# Designing a minibinder against superoxide dismutase

The target is superoxide dismutase: MKQYTYKEMPFKTLNGISDKTNAIHHDKLYAGYVKKKDEIQEKLKGVVLDSANQTYSELRALKDAETFAVNGVYLHDIYFDSLGTDAKPHGEILKEIEKTWGTFENFKALMKACGMAARGWAVLSWDTFEQGLRIYTGDQHNQGGVWGALPVLTLDVYEHAYFIDFGSDRGAYIDTWFQNLHWDRIEKRFKVYKKCSL

The starting minibinder is: GDYRDVSDEELQALFERLAAFFAQDDPDYEAMFQVARDFLRKFDLTRQELVLRAADGDDAEYLELLFRVIQEMRYHQ

Predicted structure:
Amino acid sequence: MKQYTYKEMPFKTLNGISDKTNAIHHDKLYAGYVKKKDEIQEKLKGVVLDSANQTYSELRALKDAETFAVNGVYLHDIYFDSLGTDAKPHGEILKEIEKTWGTFENFKALMKACGMAARGWAVLSWDTFEQGLRIYTGDQHNQGGVWGALPVLTLDVYEHAYFIDFGSDRGAYIDTWFQNLHWDRIEKRFKVYKKCSL
Amino acid sequence: GDYRDVSDEELQALFERLAAFFAQDDPDYEAMFQVARDFLRKFDLTRQELVLRAADGDDAEYLELLFRVIQEMRYHQ
């Protein structure tokens, strides 16, 4: 099995989201999730199985930490990979959004509302069971995910994503985030995920 | 006030107090919030200005701790 590794930030700068925020978010926090993921998976190789217990055991503690770290890596990779241009929405992803919600503006309103409601993430997803787009929210890296839904676009609403630049104004951050979306990369990811149906 | 007027020593003292709350088995979150509010009032700062000061210090551990405090304030209020 191929080990998932640290990814370089795929842009140099964004509009309205500062270089300081991006450096801390990617080079310290994201890098920390990658390091912890590797550490946890190494510890799992030697963990004692016979004492496994739902109240407490080393295996339970490692499994809880594993999903936090692994999803921390994957959600942030998609977050960073989806940023870096001021281009307009286009492609099959735009057509699917319009099919689902009527207009791109309706999608933006719903995605922003989900970002305001969530404590961690709002995620535009391809639901492989229903074969369509849905927005799911999560309050932690390892909470709120839907098994069988593939994350097309992730909006990070943890305070570390925006508080340096926007303070408490998460709404302004989300508006700015929309203006930075890299629709070619989102489209590429969507086209791959759309091929996955159950 | 000007957040740049907060000394490194004052910032370190704040973070040591905040970190001590998270070291407890059952932290008193309201006491922790009051420590943060008192600091903000003393220097006439917003939470964003305190974050900017912590970010200028290049101490990622202090910044992570401050983000955690801000998250808890939003969650509990």
């Amino acid at each position: 099995m191929k080990q998932y590794t640290y990814k370089e930030m795929p842009f140099k700068t964004l509009n309205g989201i500062s270089d300081k925020t991006n450096a801390i978010h990617h080079d310290k926090l994201y890098a920390g999730y990658v390091k912890k993921k590797d550490e946890i998976q190494e510890k799992l190789k030697g963990v004692v199985l016979d004492s496994a217990n739902q109240t407490y055991s080393e295996l339970r503690a490692l499994k809880d930490a594993e999903t936090f770290a692994v999803n921390g890596v994957y959600l942030h990779d998609i977050y960073f990979d989806s940023l870096g241009t001021d281009a307009k929405p286009h492609g099959e992803i735009l057509k699917e959004i319009e099919k689902t919600w009527g207009t791109f503006e309706n999608f933006k309103a719903l995605m922003k509302a989900c970002g305001m409601a969530a404590r961690g993430w709002a995620v535009l997803s391809w639901d492989t069971f229903e074969q369509g787009l849905r927005i799911y929210t999560g309050d932690q890296h390892n909470q709120g995910g839907v098994w069988g839904a593939l994350p097309v676009l992730t909006l990070d609403v943890y305070e570390h994503a925006y508080f340096i630049d926007f303070g408490s104004d998460r709404g302004a951050y989300i508006d700015t985030w929309f203006q930075n979306l890299h629709w070619d990369r989102i489209e590429k990811r969507f086209k791959v995920y759309k091929k996955c149906s159950l | 006030g000007d957040y740049r007027d907060v000394s490194d020593e004052e910032l370190q003292a704040l973070f040591e107090r905040l970190a001590a709350f998270f070291a407890q088995d059952d932290p008193d979150y309201e006491a922790m919030f009051q420590v943060a509010r008192d600091f903000l009032r003393k220097f006439d700062l917003t939470r964003q200005e305190l974050v900017l000061r912590a970010a200028d210090g290049d101490d990622a551990e202090y910044l992570e701790l401050l983000f955690r405090v801000i998250q808890e304030m939003r969650y509990h209020q």

Every structure and outcome here is a computed prediction, and none has been measured in a lab.

## Helices 3 and 4 around the target's Glu159 and Phe163

Relative to the starting design, our first reference, is the L63T+Q71L mutant predicted to bind more tightly or more loosely?

Result: More loosely. In the binder's helix 4, Leu63 rests on the target's Ile24, and Gln71 on its Tyr158 and Glu159. The mutant cannot be placed reliably on the target, so neither replacement can be singled out.

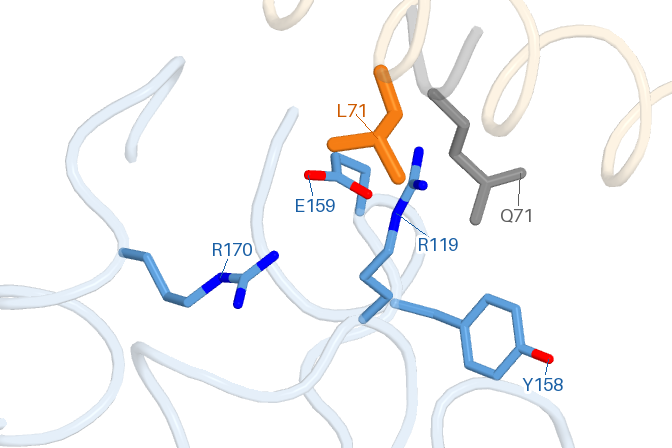
Q71L near the target's Arg119, Tyr158, Glu159 and Arg170, with the old side chain gray, the new one orange and target residues blue. Throughout, dashed lines are the polar contacts of just the one model drawn; a bond that most other predictions lack is treated as absent in the text.

How does L52M+R74D affect predicted binding?

Result: It doesn't, really. In helix 3, Met52 settles against the target's Ile164, which Leu52 only grazes. In helix 4, Asp74 escapes Arg74's like-charge pairing with the target's Arg170, but turns a salt bridge with its Glu159 into a possible repulsion. These effects may cancel, and the reference stays.

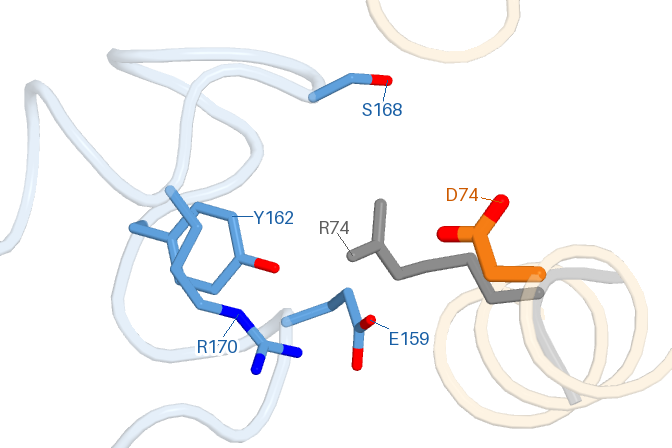
R74D near the target's Glu159, Tyr162, Ser168 and Arg170.

Would the R47M mutant be expected to bind more weakly than the reference, or more strongly?

Result: More strongly, most likely. Met47 in helix 3 keeps arginine's contact with the target's Phe163 but gives up a hydrogen bond to its Ser168. The binder's Ile70 and Arg74 also gain packing on the target's Glu159 and Arg170, respectively. A flexible, uncharged side chain probably suits the aromatic ring better. This becomes the reference.

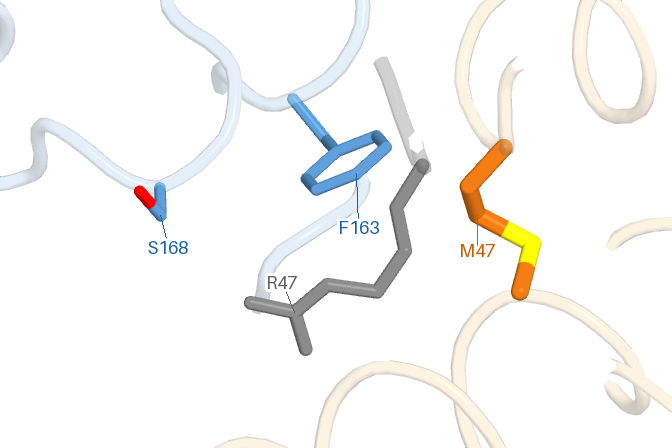
R47M beside the target's Phe163 and Ser168.

Is Q71A+R74I a tighter or a looser binder in the model?

Result: Tighter. In the reference, Gln71 and Arg74 hydrogen-bond to the backbone of the target's Arg119 and Ser168, respectively. Both bonds go: Ala71 simply touches the target's Glu159, while Ile74 lies against its Phe163 and Ser168. Removing the positive charge near the target's Arg170 may help outweigh these losses and others in helix 3, including a salt bridge to the target's Lys20. Both replacements carry forward.

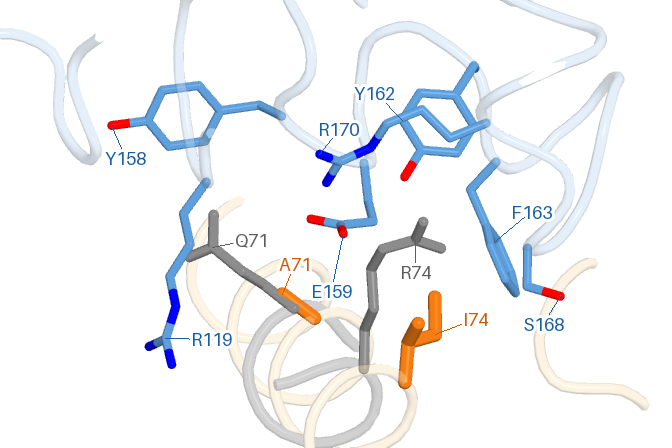
Q71A+R74I among the target's Arg119, Tyr158, Glu159, Phe163, Ser168 and Arg170.

## The target's Lys20 to Tyr33, and its Arg119 loop

What does L63H+Y75L do to computed binding?

Result: It weakens it greatly. The binder's Leu63 now sits against the target's Leu29, and its Tyr75 both leans on and hydrogen-bonds to the target's Arg119. With both replaced, no dependable bound arrangement emerges, leaving no new contacts to explain the drop.

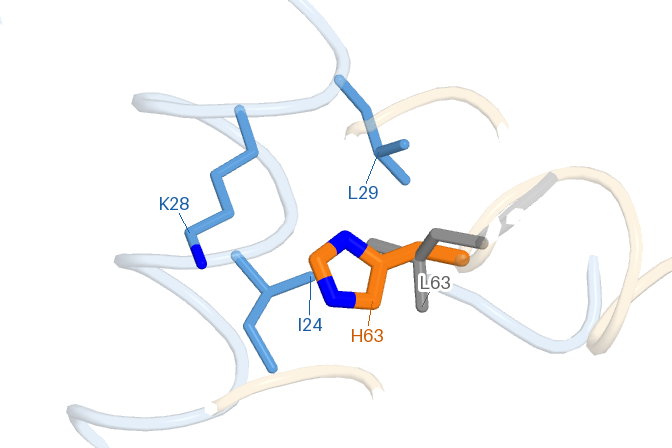
L63H near the target's Ile24, Lys28 and Leu29.

Should we expect weaker or stronger binding from A60I+L63E?

Result: Much weaker, most likely. Ile60 in helix 4 presses on the target's Lys28 and Leu29, which alanine only brushes. Glu63 forms a salt bridge with that lysine but abandons leucine's contact with Leu29, and the binder's Glu64 loses its hydrogen bond to the target's Tyr33. An exposed ion pair may be poor compensation for hydrophobic packing.

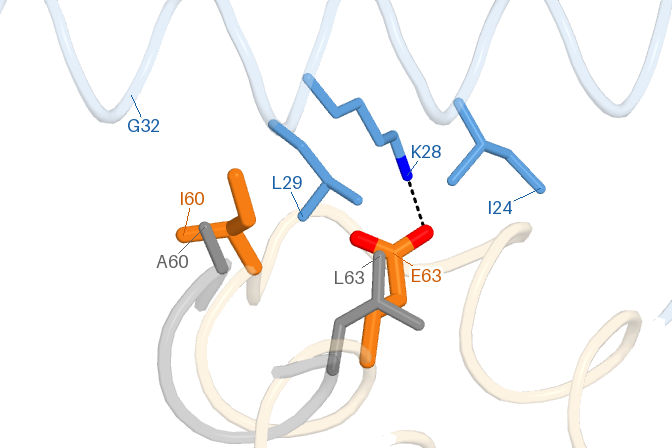
A60I+L63E beside the target's Ile24, Lys28, Leu29 and Gly32.

Compared with the reference, is L52Y+Y75R predicted to hold the target more tightly or more loosely?

Result: More tightly. Leu52 touches the target's Lys20, whereas the larger Tyr52 reaches its Ile24 too. Arg75 still lies along the target's Arg119, though like charges replace the hydrogen bond. The ring's wider reach is a plausible explanation, but the two effects are not separated. This is the new reference.

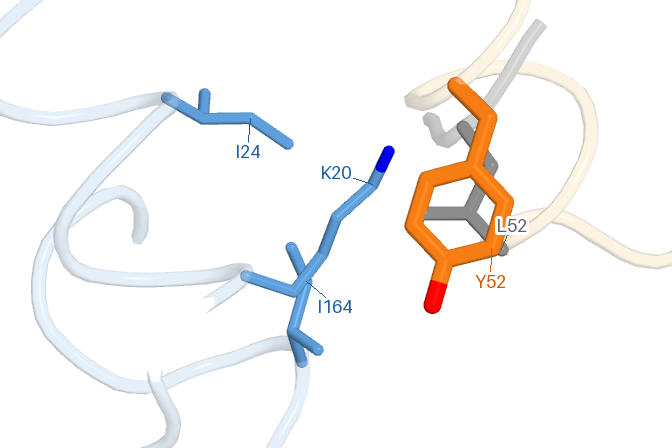
L52Y near the target's Lys20, Ile24 and Ile164.

## The face of helix 4 and its helix 3 neighbors

How is modelled binding affected by A60L+F67L?

Result: Very negatively. Leu60 makes firmer contact with the target's Gly32 than alanine does. Leu67, midway along helix 4, keeps phenylalanine's contact with the target's His160 but swaps its Glu159 for its Leu29. The binder also loses its links to the target's Tyr33 and Lys36, and Leu63 leaves Leu29, suggesting that the helix seats differently.

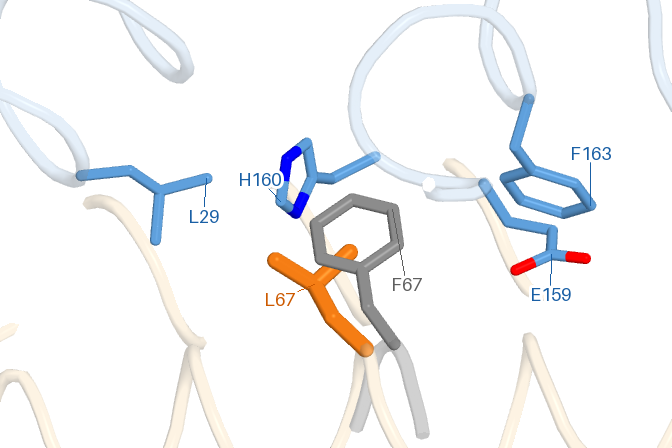
F67L among the target's Leu29, Glu159, His160 and Phe163.

Would I70F+R75F be predicted to weaken binding or strengthen it?

Result: To weaken it substantially. Phe70 meets the target's Phe163 just as isoleucine does, while Phe75 loses Arg75's hold on the target's Arg119 and finds no lasting partner. The binder's Phe67 also comes away from the target's Glu159. The added rings seem to disturb the fit without gaining anything.

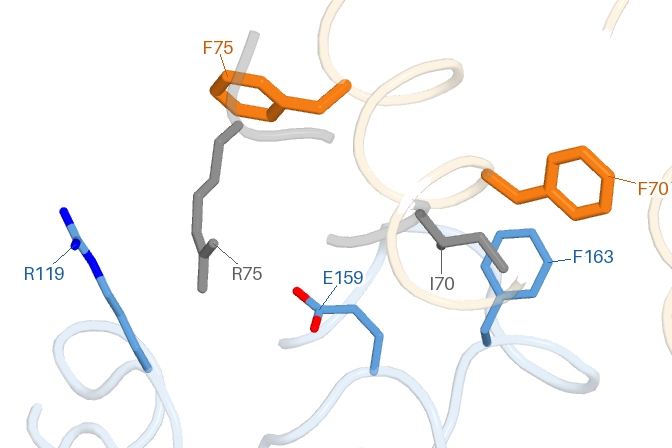
I70F+R75F near the target's Arg119, Glu159 and Phe163.

Is the A55S+R75Y mutant computed to be a tighter or a looser binder than the reference?

Result: Looser. Ser55 in helix 3 retains alanine's packing on the target's Ile24 and its backbone hydrogen bond to the target's Lys28, and adds a bond to its Lys20. Tyr75 restores the hydrogen bond to the target's Arg119 in place of arginine's like charge. These contacts look favorable and do not explain the decline.

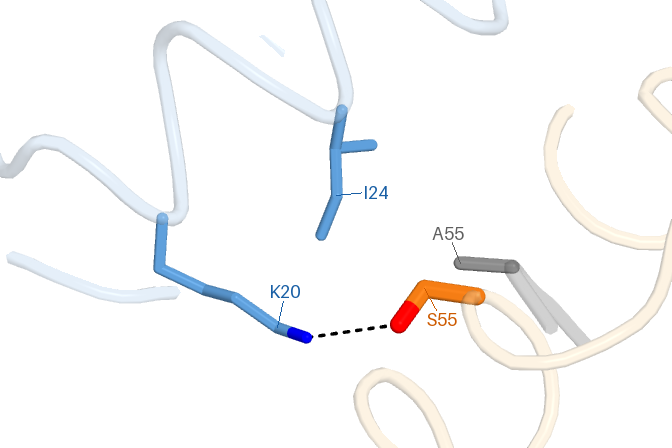
A55S beside the target's Lys20 and Ile24.

How does F67T change predicted binding?

Result: For the worse. Like Phe67, Thr67 touches the target's Glu159 and His160, and it even hydrogen-bonds to that histidine and reaches the target's Tyr158. However, the binder's Glu61 loses its salt bridge with the target's Lys36. That bridge also breaks in the Leu67 mutant, so the broad ring may help position the helix.

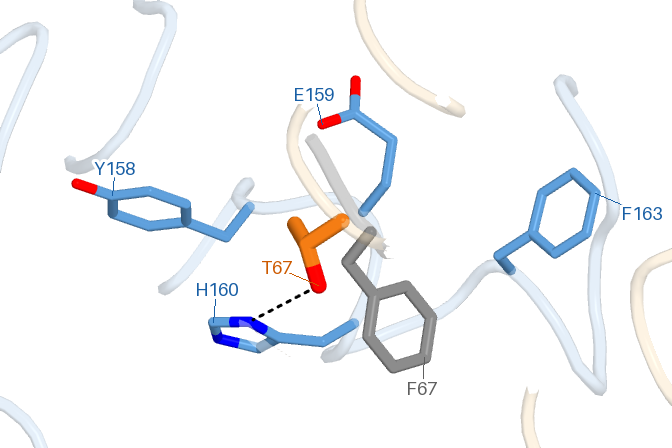
F67T among the target's Tyr158, Glu159, His160 and Phe163.

Is Q48R+A60I expected to bind more weakly or more strongly?

Result: More strongly, most likely. In helix 3, Gln48 hydrogen-bonds to the backbone of the target's Ile164. The longer Arg48 keeps that bond, adds one to the backbone of the target's Phe163, and rests against Ile164. Ile60 covers the target's Leu29, Gly32 and Tyr33, where a glycine leaves room for bulk. The binder's Ile74 slips off Phe163, but both replacements enter the reference. Their success together suggests that Glu63 was the greater liability in A60I+L63E.

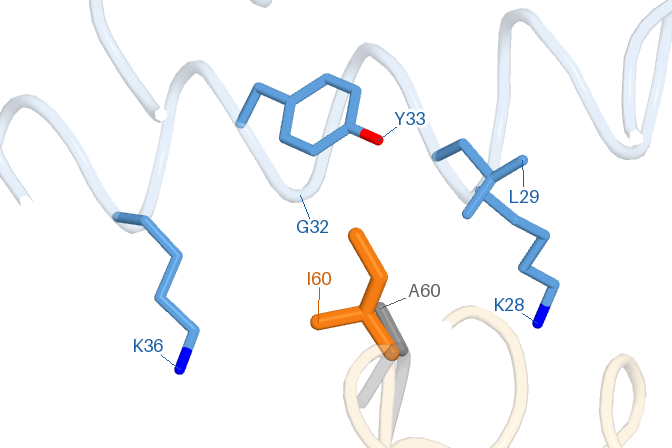
A60I near the target's Lys28, Leu29, Gly32, Tyr33 and Lys36.

Does the model make I74T a tighter or a looser binder?

Result: Looser. The binder's Ile74 sits against the target's Ser168, whereas Thr74 only skims that serine and the target's Glu159. Threonine branches like isoleucine but is shorter and more polar, and it probably fills this spot less well.

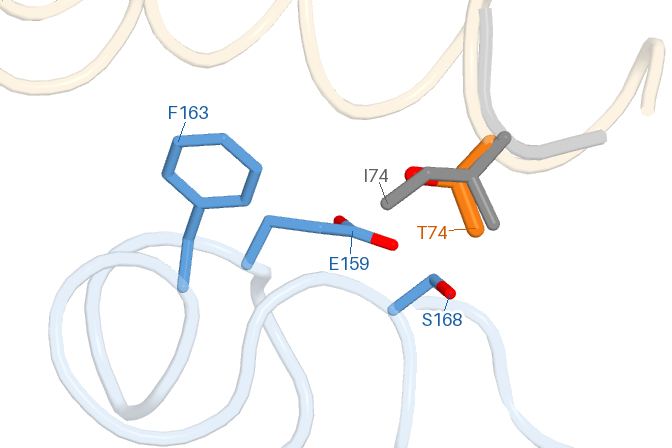
I74T near the target's Glu159, Phe163 and Ser168.

## Around the target's Tyr33 and Lys36, and the periphery

What happens to predicted binding with L63D+E64K?

Result: It suffers badly. Asp63 trades leucine's packing on the target's Leu29 for a salt bridge with its Lys28. Lys64 loses glutamate's hydrogen bond to the target's Tyr33 and hardly reaches the ring. New backbone bonds to Lys28 appear, but the binder's Glu61 bridge and one Arg48 bond vanish. Once more, pairing with Lys28 seems unable to make up for the losses.

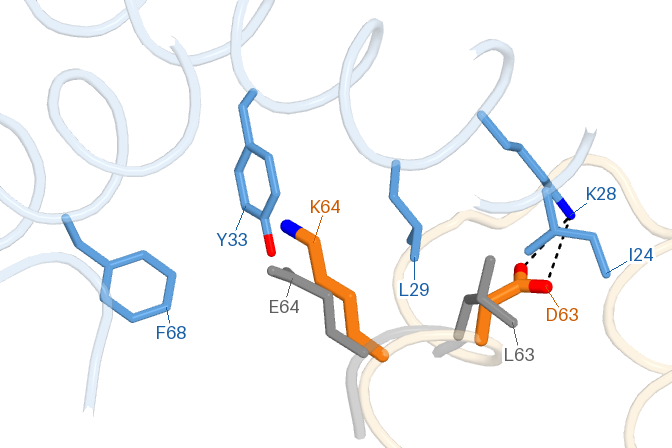
L63D+E64K beside the target's Ile24, Lys28, Leu29, Tyr33 and Phe68.

Would F43H be expected to bind more weakly than the reference, or more strongly?

Result: Probably neither; the two are roughly equal. Position 43 lies in the binder's helix 2, where neither phenylalanine nor histidine makes sustained contact with the target. The reference keeps Phe43.

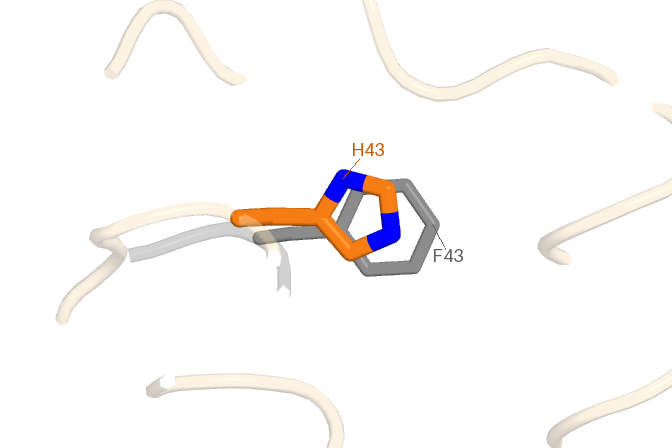
F43H, with no target residue close enough to be drawn.

Is E61D+Y62K predicted to be a tighter or a looser binder?

Result: Neither; its predicted affinity about matches the reference. In helix 4, the shorter Asp61 preserves glutamate's salt bridge with the target's Lys36, and neither Tyr62 nor Lys62 engages the target consistently. Neither replacement is kept.

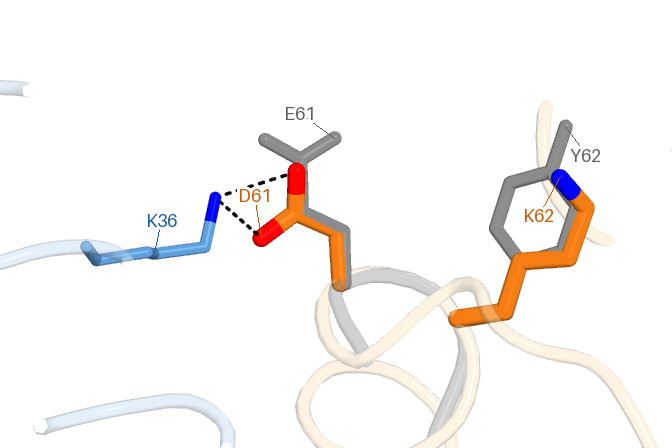
E61D+Y62K with the target's Lys36.

## What superoxide dismutase asks of a binder

The best design carries R47M+Q48R+L52Y+A60I+Q71A+R74I+Y75R. It has a confidently modelled interface and is predicted to bind far better than the start.

Its sequence is: GDYRDVSDEELQALFERLAAFFAQDDPDYEAMFQVARDFLRKFDLTMRELVYRAADGDDIEYLELLFRVIAEMIRHQ

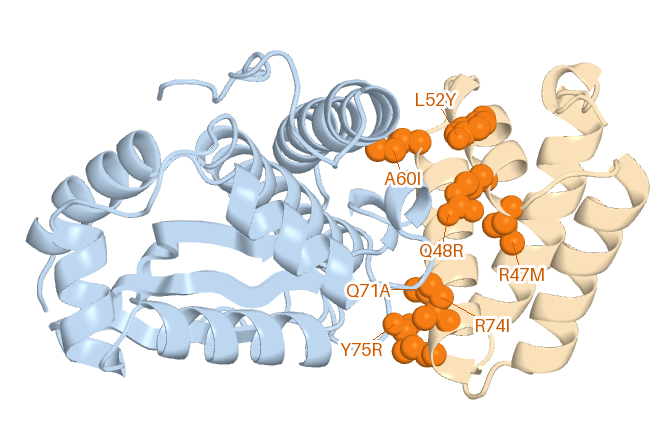
The final complex, with the target pale blue, the binder pale orange and side chains that differ from the start as orange spheres.

The predictions favor largely nonpolar cover for the target's Phe163 and Ile164, supplied by the binder's Met47, Val51, Tyr52 and Ile70, with Arg48 bonding to the backbone there. Along helix 4, they favor an aromatic ring at 67 against the target's Glu159 and His160, a small alanine at 71, and isoleucine at 74 against its Ser168. Single replacements support the choices at 47, 67 and 74; the other preferences rest on pairs or on contacts alone.

On the target's neighboring helix, the predictions favor aliphatic side chains at binder positions 55, 60 and 63 over its Ile24, Leu29 and Gly32. Polar partners complete the interface: the binder's Glu64 for the target's Tyr33, and either acid at 61 for its Lys36. Arg75 is tolerated beside the target's Arg119 despite their shared charge.

The predictions discourage shrinking Phe67, putting threonine at 74, pairing phenylalanines at 70 and 75, and making position 63 polar or charged, although Leu63 is never replaced alone. Above all, they warn against giving up a well-seated hydrophobic side chain just to gain a hydrogen bond or salt bridge.